The target is ribose 5-phosphate isomerase B from a candidate-phyla bacterium: MLYLGADHRGFALKESLKRYLAKQGVAFEDLGAASLVPGDDYVDYGLAVAKAVANDPEAHKGVLICGSGIGMSIVANKIKGARAALVTELRQAVAARTDDDSNVLVLEADATTPDRGIEIAEKWLNTSFSGAESHQRRLDKIKELEEGSFC

The starting design is an 88-residue minibinder: GEEYSLLDLLELVEEYSFKVKTPELAKIFNIFANILEYAKTKNKKVITRKEFLEYYKEFEYDVDNFDKYFDIFIKYFKEYLKEKKKKQ

Here is the predicted structure of the unmutated complex.
């Protein structure tokens, strides 16, 4: 399942992405905001999407959007099993998938046109994880960190 | 002051998304796209400069940039209206 979330600054881009996904027949669930709420907190939507993705990190994906993308990246990456990548370029969309098996895409609404955001999301969604031994080995180390081996 | 059609402004944003090439212009269009979507949720048909500023503040955008960004955005809108009128 694909989950979407955005605060007030990312709202318009999220709605543009939803229209695109609907036209392409891609199923998604919008975890908010459902309507525009000026001054809402990205933390609420970031947490909701990251938890939903973490319920099945191999099958679920998410897209999170805020002004700079930095806050959404921070929040999502605190949830075990979520691997969030802030992407501003197409090369990064590919690398986030092939190298790091990112399951949460983060977009920067303040500098990303709807057309560009859709292009990044399309590329990210349609790129597979490489499966390379070195890539999987690094993911395994991240999983060990999440399991509390570091404290 | 001057009233701007919400439908025409939303059309501008949709039609010009592919022509926005610089990061600053992308920021300007995203800001006003968010404001227009908010105005749409309030069932408005027109929006004024004063209302744009009020919503700009509600979104906590930097008000020091409002006059510059609004003037740029409205310049594109007026150009859009001229082109639309020519095609009629």
């Amino acid at each position: 399942m694909l989950y979407l979330g955005a605060d007030h600054r990312g709202f318009a881009l999220k709605e543009s992405l939803k229209r695109y996904l609907a036209k392409q027949g891609v199923a998604f669930e919008d975890l908010g905001a459902a309507s525009l709420v000026p001054g809402d907190d990205y933390v609420d939507y970031g947490l909701a999407v990251a938890k939903a993705v973490a319920n099945d990190p191999e099958a679920h994906k998410g897209v999170l959007i805020c002004g700079s993308g930095i806050g959404m990246s921070i929040v999502a990456n605190k949830i075990k099993g979520a691997r969030a990548a802030l992407v501003t370029e197409l090369r990064q969309a590919v690398a986030a998938r092939t190298d790091d098996d990112s399951n949460v895409l983060v977009l920067e609404a303040d500098a990303t046109t709807p057309d560009r955001g859709i292009e990044i999301a399309e590329k990210w969604l349609n790129t597979s994880f490489s499966g390379a031994e070195s890539h999987q080995r690094r993911l395994d180390k991240i999983k060990e960190l999440e399991e509390g081996s570091f404290c | 002051g001057e009233e701007y059609s919400l439908l025409d402004l939303l059309e501008l944003v949709e039609e010009y998304s592919f022509k926005v090439k610089t990061p600053e212009l992308a920021k300007i269009f995203n800001i006003f796209a968010n404001i227009l979507e908010y105005a749409k949720t309030k069932n408005k048909k027109v929006i004024t400069r004063k209302e744009f500023l009020e919503y700009y503040k509600e979104f906590e955008y930097d008000v020091d940039n409002f006059d510059k960004y609004f003037d740029i955005f409205i310049k594109y809108f007026k150009e859009y209206l001229k082109e639309k009128k020519k095609k009629q």

The site includes the target's helical stretch from His8 to Arg19, a loop carrying Leu36 and Pro38, and the segment from Ala109 to Asp115. All structures and binding effects here are computed, and none is measured.

Each variant alters the binder and is compared with the working design, the best so far. At first this is the starting design, which the modelling cannot place reliably on the target.

## Variant 1

Do tyrosine in place of Asn34 and glutamate in place of Tyr61 improve recognition of the target?

Result: No, predicted recognition worsens. The substitutions add an aromatic ring to the second helix and remove one from a loop, but neither design docks reliably, so contacts cannot explain the decline.

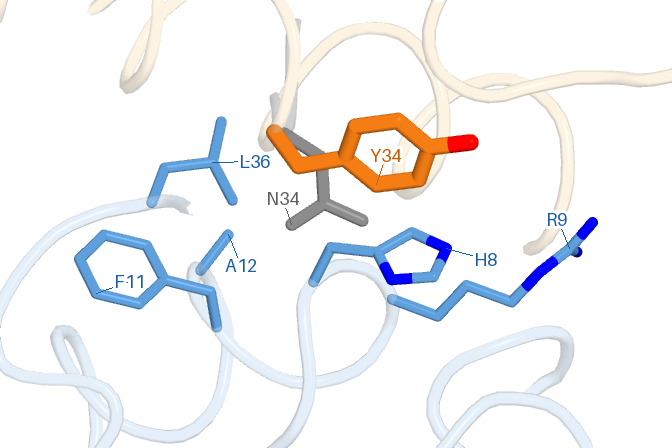
Tyrosine (orange) in place of Asn34 (gray), with target His8, Arg9, Phe11, Ala12 and Leu36 (blue). In every panel, a dashed line is a polar contact in that particular model; the text follows the consensus of the predictions, so the two can differ.

## Variant 2

Would aspartate in place of Asn30 make the binder better?

Result: Probably not; it looks worse. This second-helix side chain keeps its size but trades a hydrogen-bond donor for a negative charge. Docking remains uncertain.

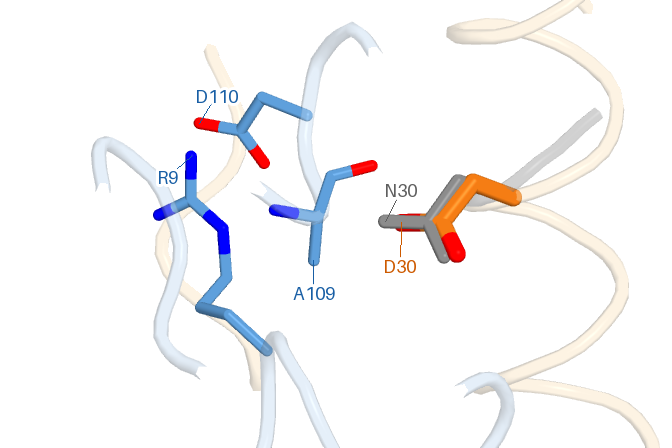
Aspartate in place of Asn30, with target Arg9, Ala109 and Asp110.

## Variant 3

Does leucine in place of Ala26 weaken or strengthen binding?

Result: It is predicted to weaken it. Leucine adds hydrophobic bulk to the second helix without settling the binder into a dependable position.

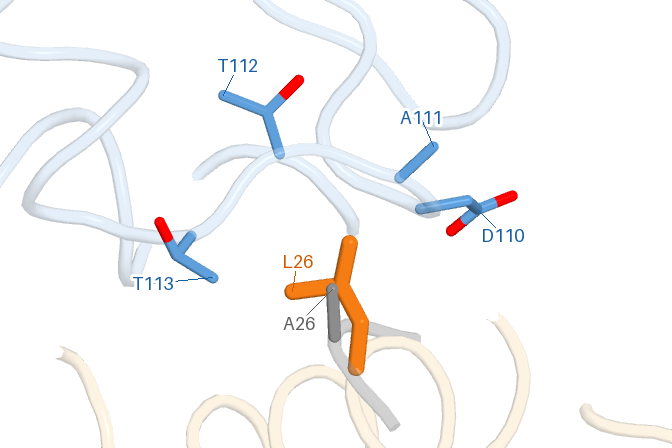
Leucine in place of Ala26, with target Asp110 to Thr113.

## Variant 4

Do phenylalanine in place of Leu12 and arginine in place of Ala26 improve recognition?

Result: No, modelled recognition worsens. The first helix gains a ring and the second a long, charged side chain. With placement still unresolved, the cause is unclear.

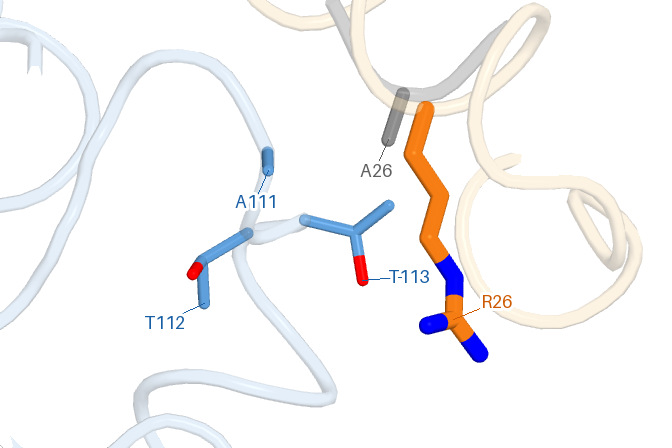
Arginine in place of Ala26, with target Ala111, Thr112 and Thr113.

## Variant 5

Would lysine in place of Pro23 and isoleucine in place of Ala26 make the binder better?

Result: Probably not; it looks about the same. Binder Ile26 rests against target Ala111, Thr112 and Thr113, while Lys23 finds no lasting partner. The starting design remains the working design.

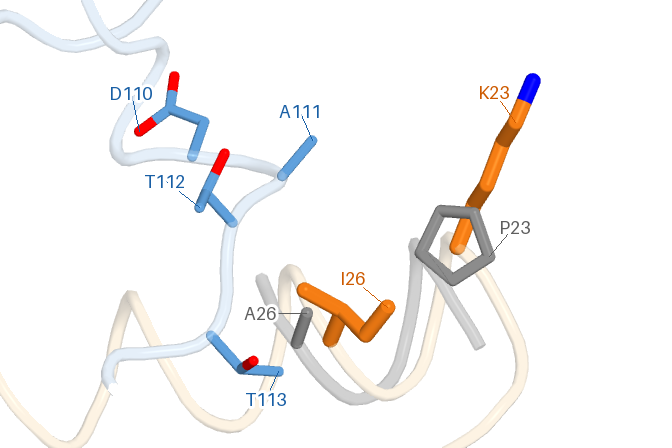
Isoleucine in place of Ala26 and lysine in place of Pro23, with target Asp110 to Thr113.

## Variant 6

Does glutamine in place of Asn30 weaken or strengthen binding?

Result: It weakens predicted binding. The amide is retained on a longer side chain, but there is still no trustworthy interface to interpret.

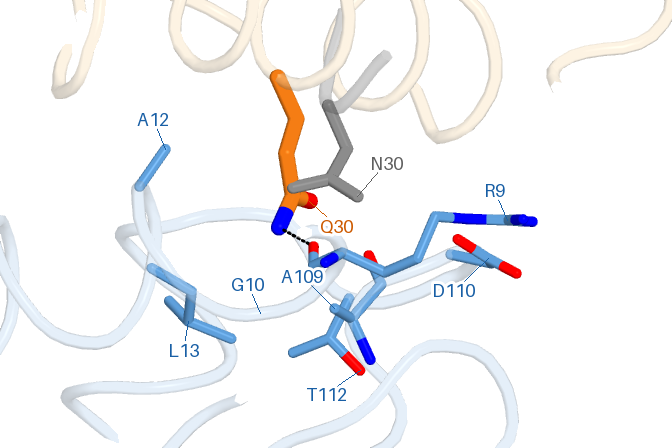
Glutamine in place of Asn30, with target residues including Arg9, Ala109 and Asp110.

## Variant 7

Does tyrosine in place of Glu37 improve recognition?

Result: Yes, predicted recognition improves, and this becomes the working design. The binder now docks convincingly, with Tyr37 of its second helix lying against target Phe11 and Ala12 and hydrogen-bonding to Arg19. Tyrosine plausibly suits this patch because its ring covers nonpolar surface while its hydroxyl can reach a polar neighbour.

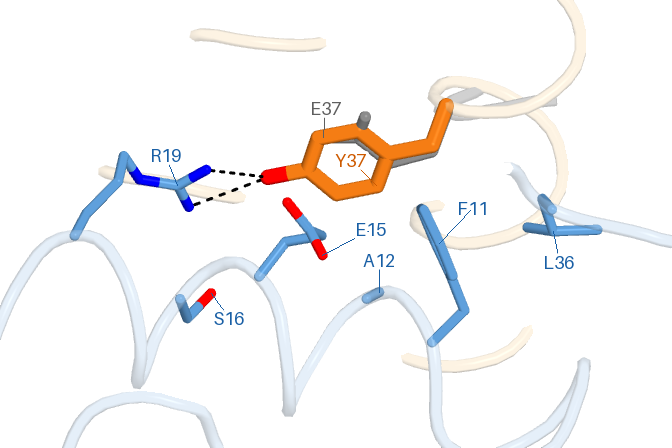
Tyrosine in place of Glu37, with target residues including Phe11, Ala12 and Arg19.

## Variant 8

Would tryptophan in place of Glu60 and glutamate in place of Tyr61 make the binder better?

Result: Probably not; it looks unchanged, and neither is kept. Both binder loop residues had engaged target Arg9, Glu60 through a backbone hydrogen bond and Tyr61 through packing. Trp60 only grazes it, and Glu61 holds no stable contact. Binder Asn34 and Lys27 also lose contacts, so the structure does not explain the even outcome.

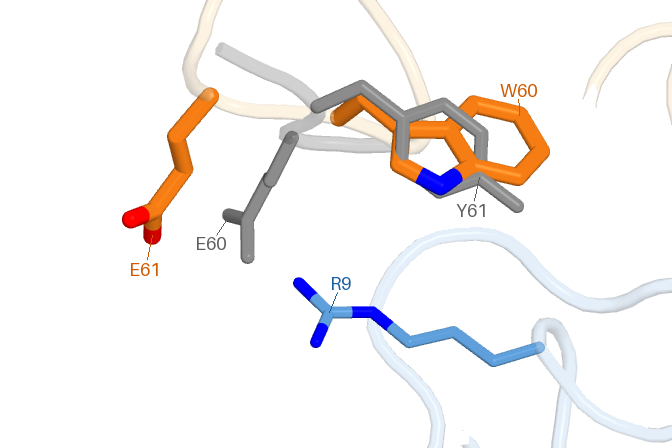
Tryptophan in place of Glu60 and glutamate in place of Tyr61, with target Arg9.

## Variant 9

Do asparagine in place of Leu25 and leucine in place of Tyr38 weaken or strengthen binding?

Result: They strengthen it in the prediction, and both join the working design. Binder position 25 has no consistent target contact either way. Leu38 meets target Leu36 and Pro38, as the tyrosine did, and binder Tyr37 now also reaches target Glu15, although binder Phe59 and Glu60 lose contacts. A smaller hydrophobe may fit this nonpolar loop better, but neither substitution is tested alone.

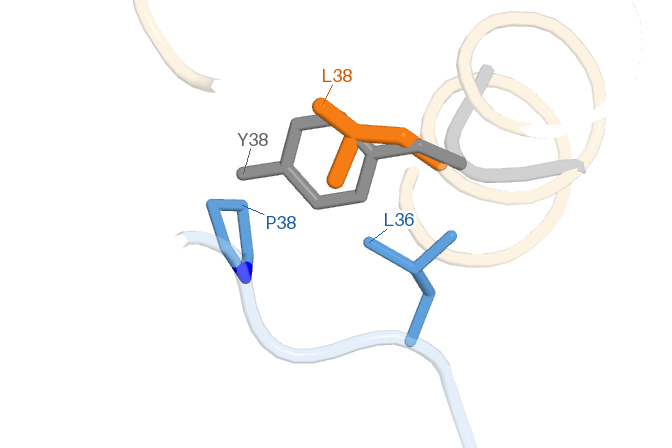
Leucine in place of Tyr38, with target Leu36 and Pro38.

## Variant 10

Does isoleucine in place of Ala26 improve recognition?

Result: No, predicted recognition worsens sharply. Alanine touches target Ala111, and isoleucine extends to Thr112 and Thr113 too. However, binder Val20 loses its packing on target Thr113, and binder Phe18 its backbone hydrogen bond to target Asp115. In this docked arrangement, the branched side chain may wedge neighbouring contacts apart.

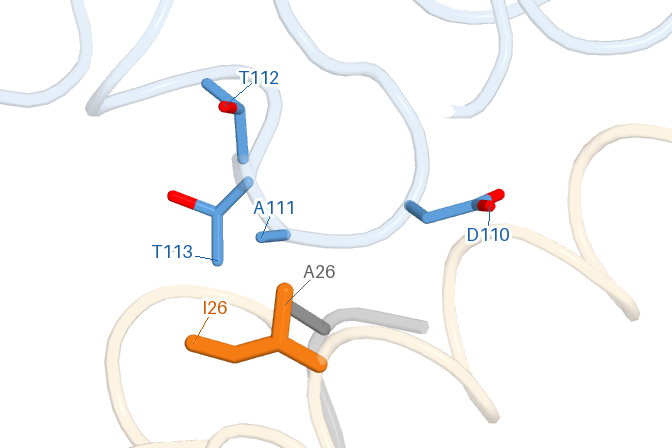
Isoleucine in place of Ala26, with target Asp110 to Thr113.

## Variant 11

Would glutamate in place of Tyr37 and tyrosine in place of Leu38 make the binder better?

Result: Probably not; restoring these starting residues looks worse. Binder Glu37 still touches target Phe11 and Ala12 and forms a salt bridge with Arg19, but loses Glu15. Binder Tyr38 keeps leucine's partners. Binder Lys40 now lies near the similarly positive target Arg19, which may offset the new salt bridge.

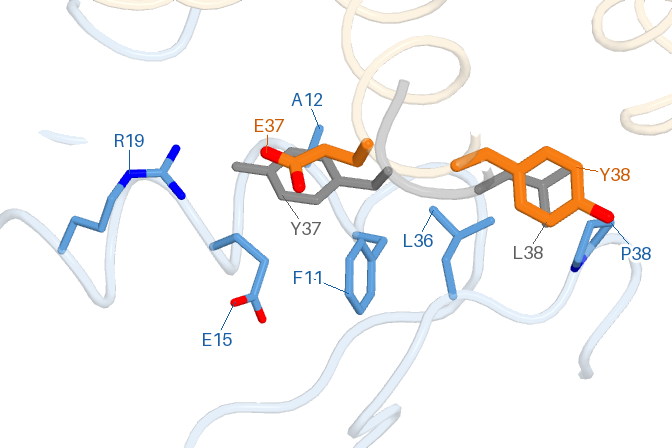
Glutamate in place of Tyr37 and tyrosine in place of Leu38, with target residues including Phe11, Arg19 and Pro38.

## Variant 12

Do glycine in place of Ala33 and glutamate in place of Tyr37 weaken or strengthen binding?

Result: They greatly weaken predicted binding, and reliable docking is lost. Binder Ala33 only brushes target Ala12, but glycine tends to destabilize helices. That may compound the loss of the tyrosine's packing and hydrogen bond.

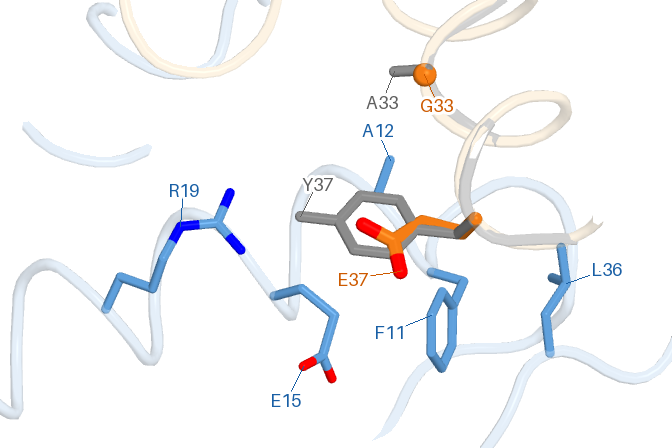
Glutamate in place of Tyr37 and glycine in place of Ala33, with target residues including Phe11, Ala12 and Arg19.

## Variant 13

Does arginine in place of Lys27 improve recognition?

Result: No; predicted recognition is essentially unaffected, so lysine stays. Lysine scarcely reaches target Asp110, whereas arginine adds packing, a salt bridge and a hydrogen bond between the backbones. Binder Phe18 meanwhile loses its bond to target Asp115. Exposed salt bridges compete with water, which may limit the benefit.

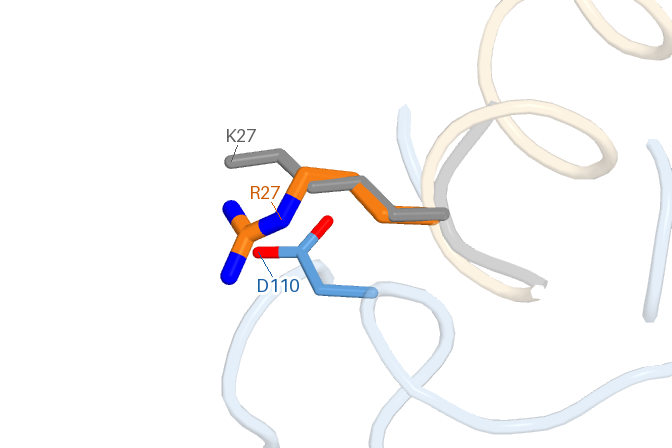
Arginine in place of Lys27, with target Asp110.

## Variant 14

Would tryptophan in place of Glu14 and methionine in place of Ser17 make the binder better?

Result: Probably not; it looks worse. These first-helix positions still rest on target Arg19 and Pro114, respectively, but tryptophan cannot make glutamate's salt bridge. Binder Tyr37 also loses its hydrogen bond to target Arg19, and binder Phe18 its bond to target Asp115. Giving up polar contacts for bulk seems a poor trade.

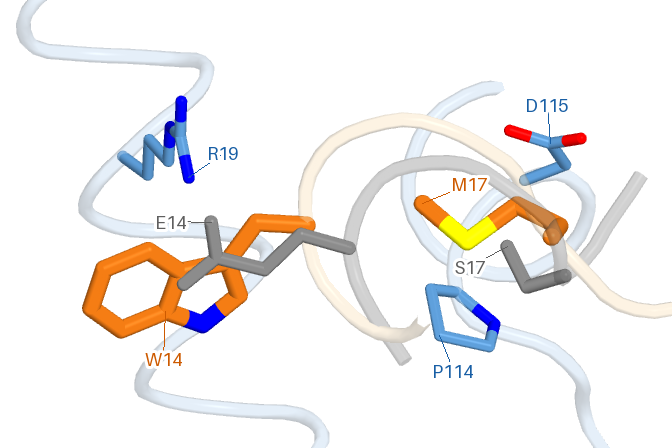
Methionine in place of Ser17 and tryptophan in place of Glu14, with target Arg19, Pro114 and Asp115.

## Variant 15

Does lysine in place of Pro23 weaken or strengthen binding?

Result: It strengthens modelled binding and enters the working design. Near the start of the second helix, proline only skims target Asp110 and Ala111, while lysine settles against Ala111, perhaps using its long hydrocarbon stem. Binder Glu14 gains a hydrogen bond to target Ser16. The bond from binder Phe18 to target Asp115 disappears again, so it seems dispensable.

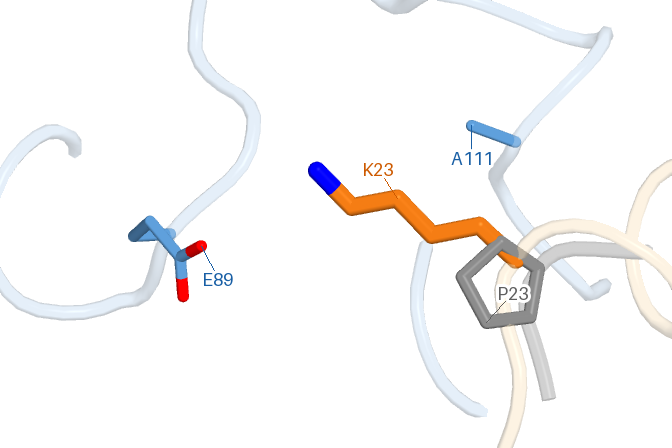
Lysine in place of Pro23, with target Glu89 and Ala111.

## Variant 16

Do glutamine in place of Ala26 and aspartate in place of Asn34 improve recognition?

Result: No, predicted recognition is far worse, and the binder no longer docks dependably. Binder Asn34 had hydrogen-bonded to the backbone of target His8, Arg9 and Ala12, and aspartate lacks its amide donor. Glutamine adds bulk where alanine sat against target Ala111 and Thr112. Either could be responsible.

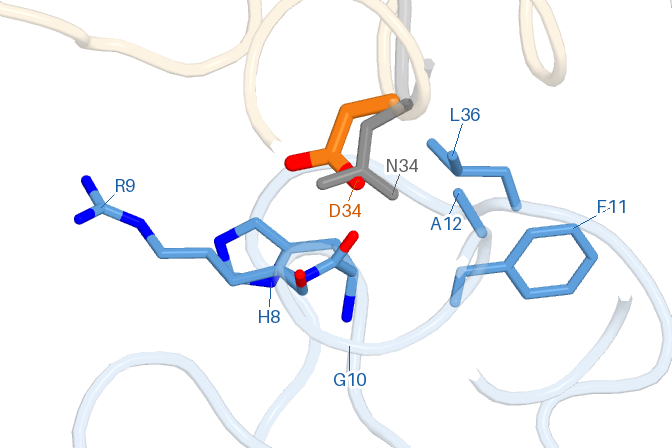
Aspartate in place of Asn34, laid onto the earlier design's pose, with target residues including His8, Arg9 and Ala12.

## Variant 17

Would alanine in place of Ser17 make the binder better?

Result: Probably not; it looks much worse. Serine nestles against target Thr113 and Pro114 and hydrogen-bonds to the backbone of Asp115. Alanine keeps only Pro114, and binder Glu14, Ala26 and Asn34 lose contacts too. Since only a hydroxyl is removed, that group likely helps seat the binder.

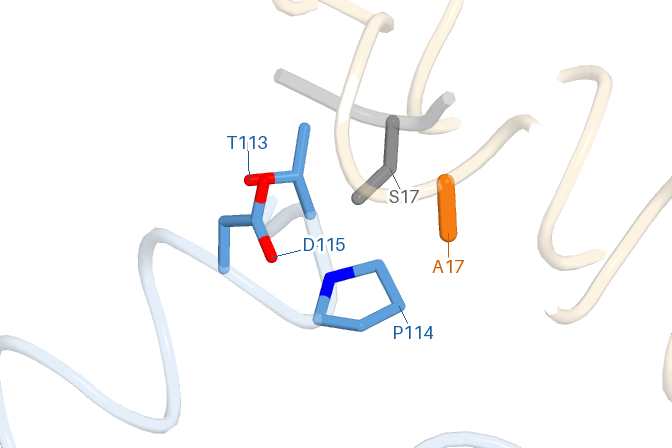
Alanine in place of Ser17, with target Thr113, Pro114 and Asp115.

## Variant 18

Do arginine in place of Ser17 and arginine in place of Ala33 weaken or strengthen binding?

Result: They weaken predicted binding severely. Binder Arg17 forms a salt bridge with target Asp115 but gives up serine's packing and backbone bond, while Arg33 presses against target Ala12 and Pro114. Binder Asn30 and Glu60 gain hydrogen bonds, but Glu14 and Lys23 lose contacts. The long side chains may force a poorer fit.

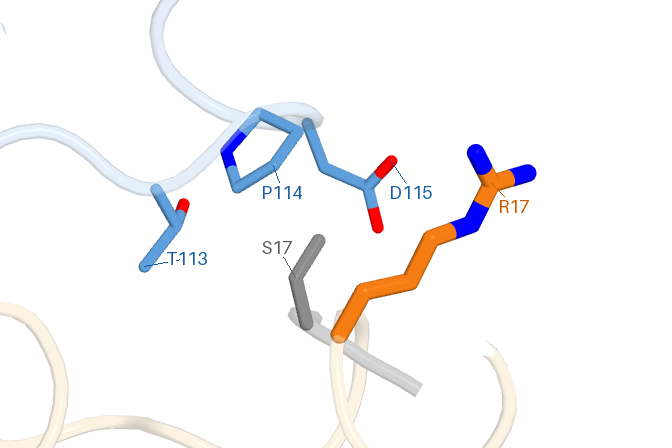
Arginine in place of Ser17, with target Thr113, Pro114 and Asp115.

## Variant 19

Do histidine in place of Lys27 and leucine in place of Phe59 improve recognition?

Result: Yes, predicted recognition improves, and both are kept. Histidine retains lysine's packing on target Asp110 and adds hydrogen bonds to its backbone. In the third helix, leucine meets target Pro38, whereas phenylalanine touched His8 and Leu36. Binder Tyr37 now reaches target Leu36. Arginine at 27 also gained bonds without benefit, so histidine's bonds cannot simply take the credit.

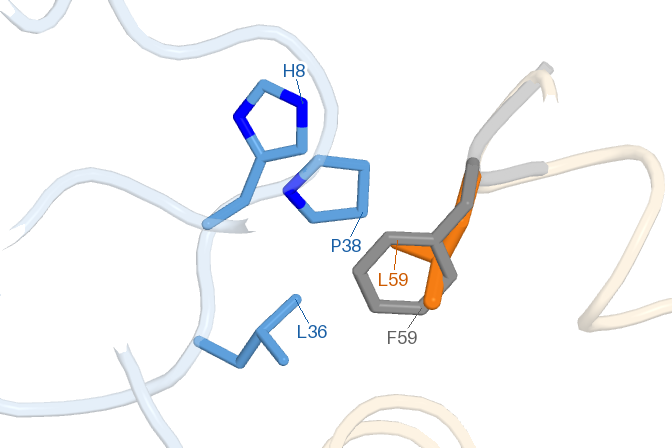
Leucine in place of Phe59, with target His8, Leu36 and Pro38.

## What the target favors

The best design overall is variant 19: GEEYSLLDLLELVEEYSFKVKTKENAHIFNIFANILYLAKTKNKKVITRKEFLEYYKELEYDVDNFDKYFDIFIKYFKEYLKEKKKKQ

It carries Lys23, Asn25, His27, Tyr37, Leu38 and Leu59, docks with confidence, and is predicted to bind far better than the starting design.

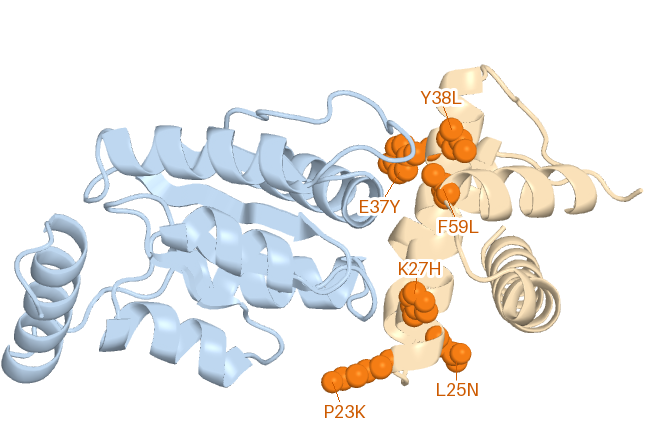
The whole final complex, with the target pale blue, the binder pale orange and side chains that differ from the start as orange spheres.

The predictions favor a binder whose second helix carries much of the interface. They favor tyrosine at 37 to cover target Phe11 and Ala12 and bond to Arg19, and lysine at 23 against target Ala111. Asparagines at 30 and 34 bond to the target backbone around Arg9. In the first helix, serine at 17 fits target Thr113 to Asp115, and glutamate at 14 pairs with target Arg19.

Leucines at 38 and 59 against target Pro38, and histidine at 27 against target Asp110, are also favored, though each is supported only as part of a pair.

The predictions discourage enlarging binder Ala26, replacing Ser17, and returning to glutamate at 37. Extra contacts or a new salt bridge are no guarantee of progress, particularly when a larger side chain displaces the contacts around it.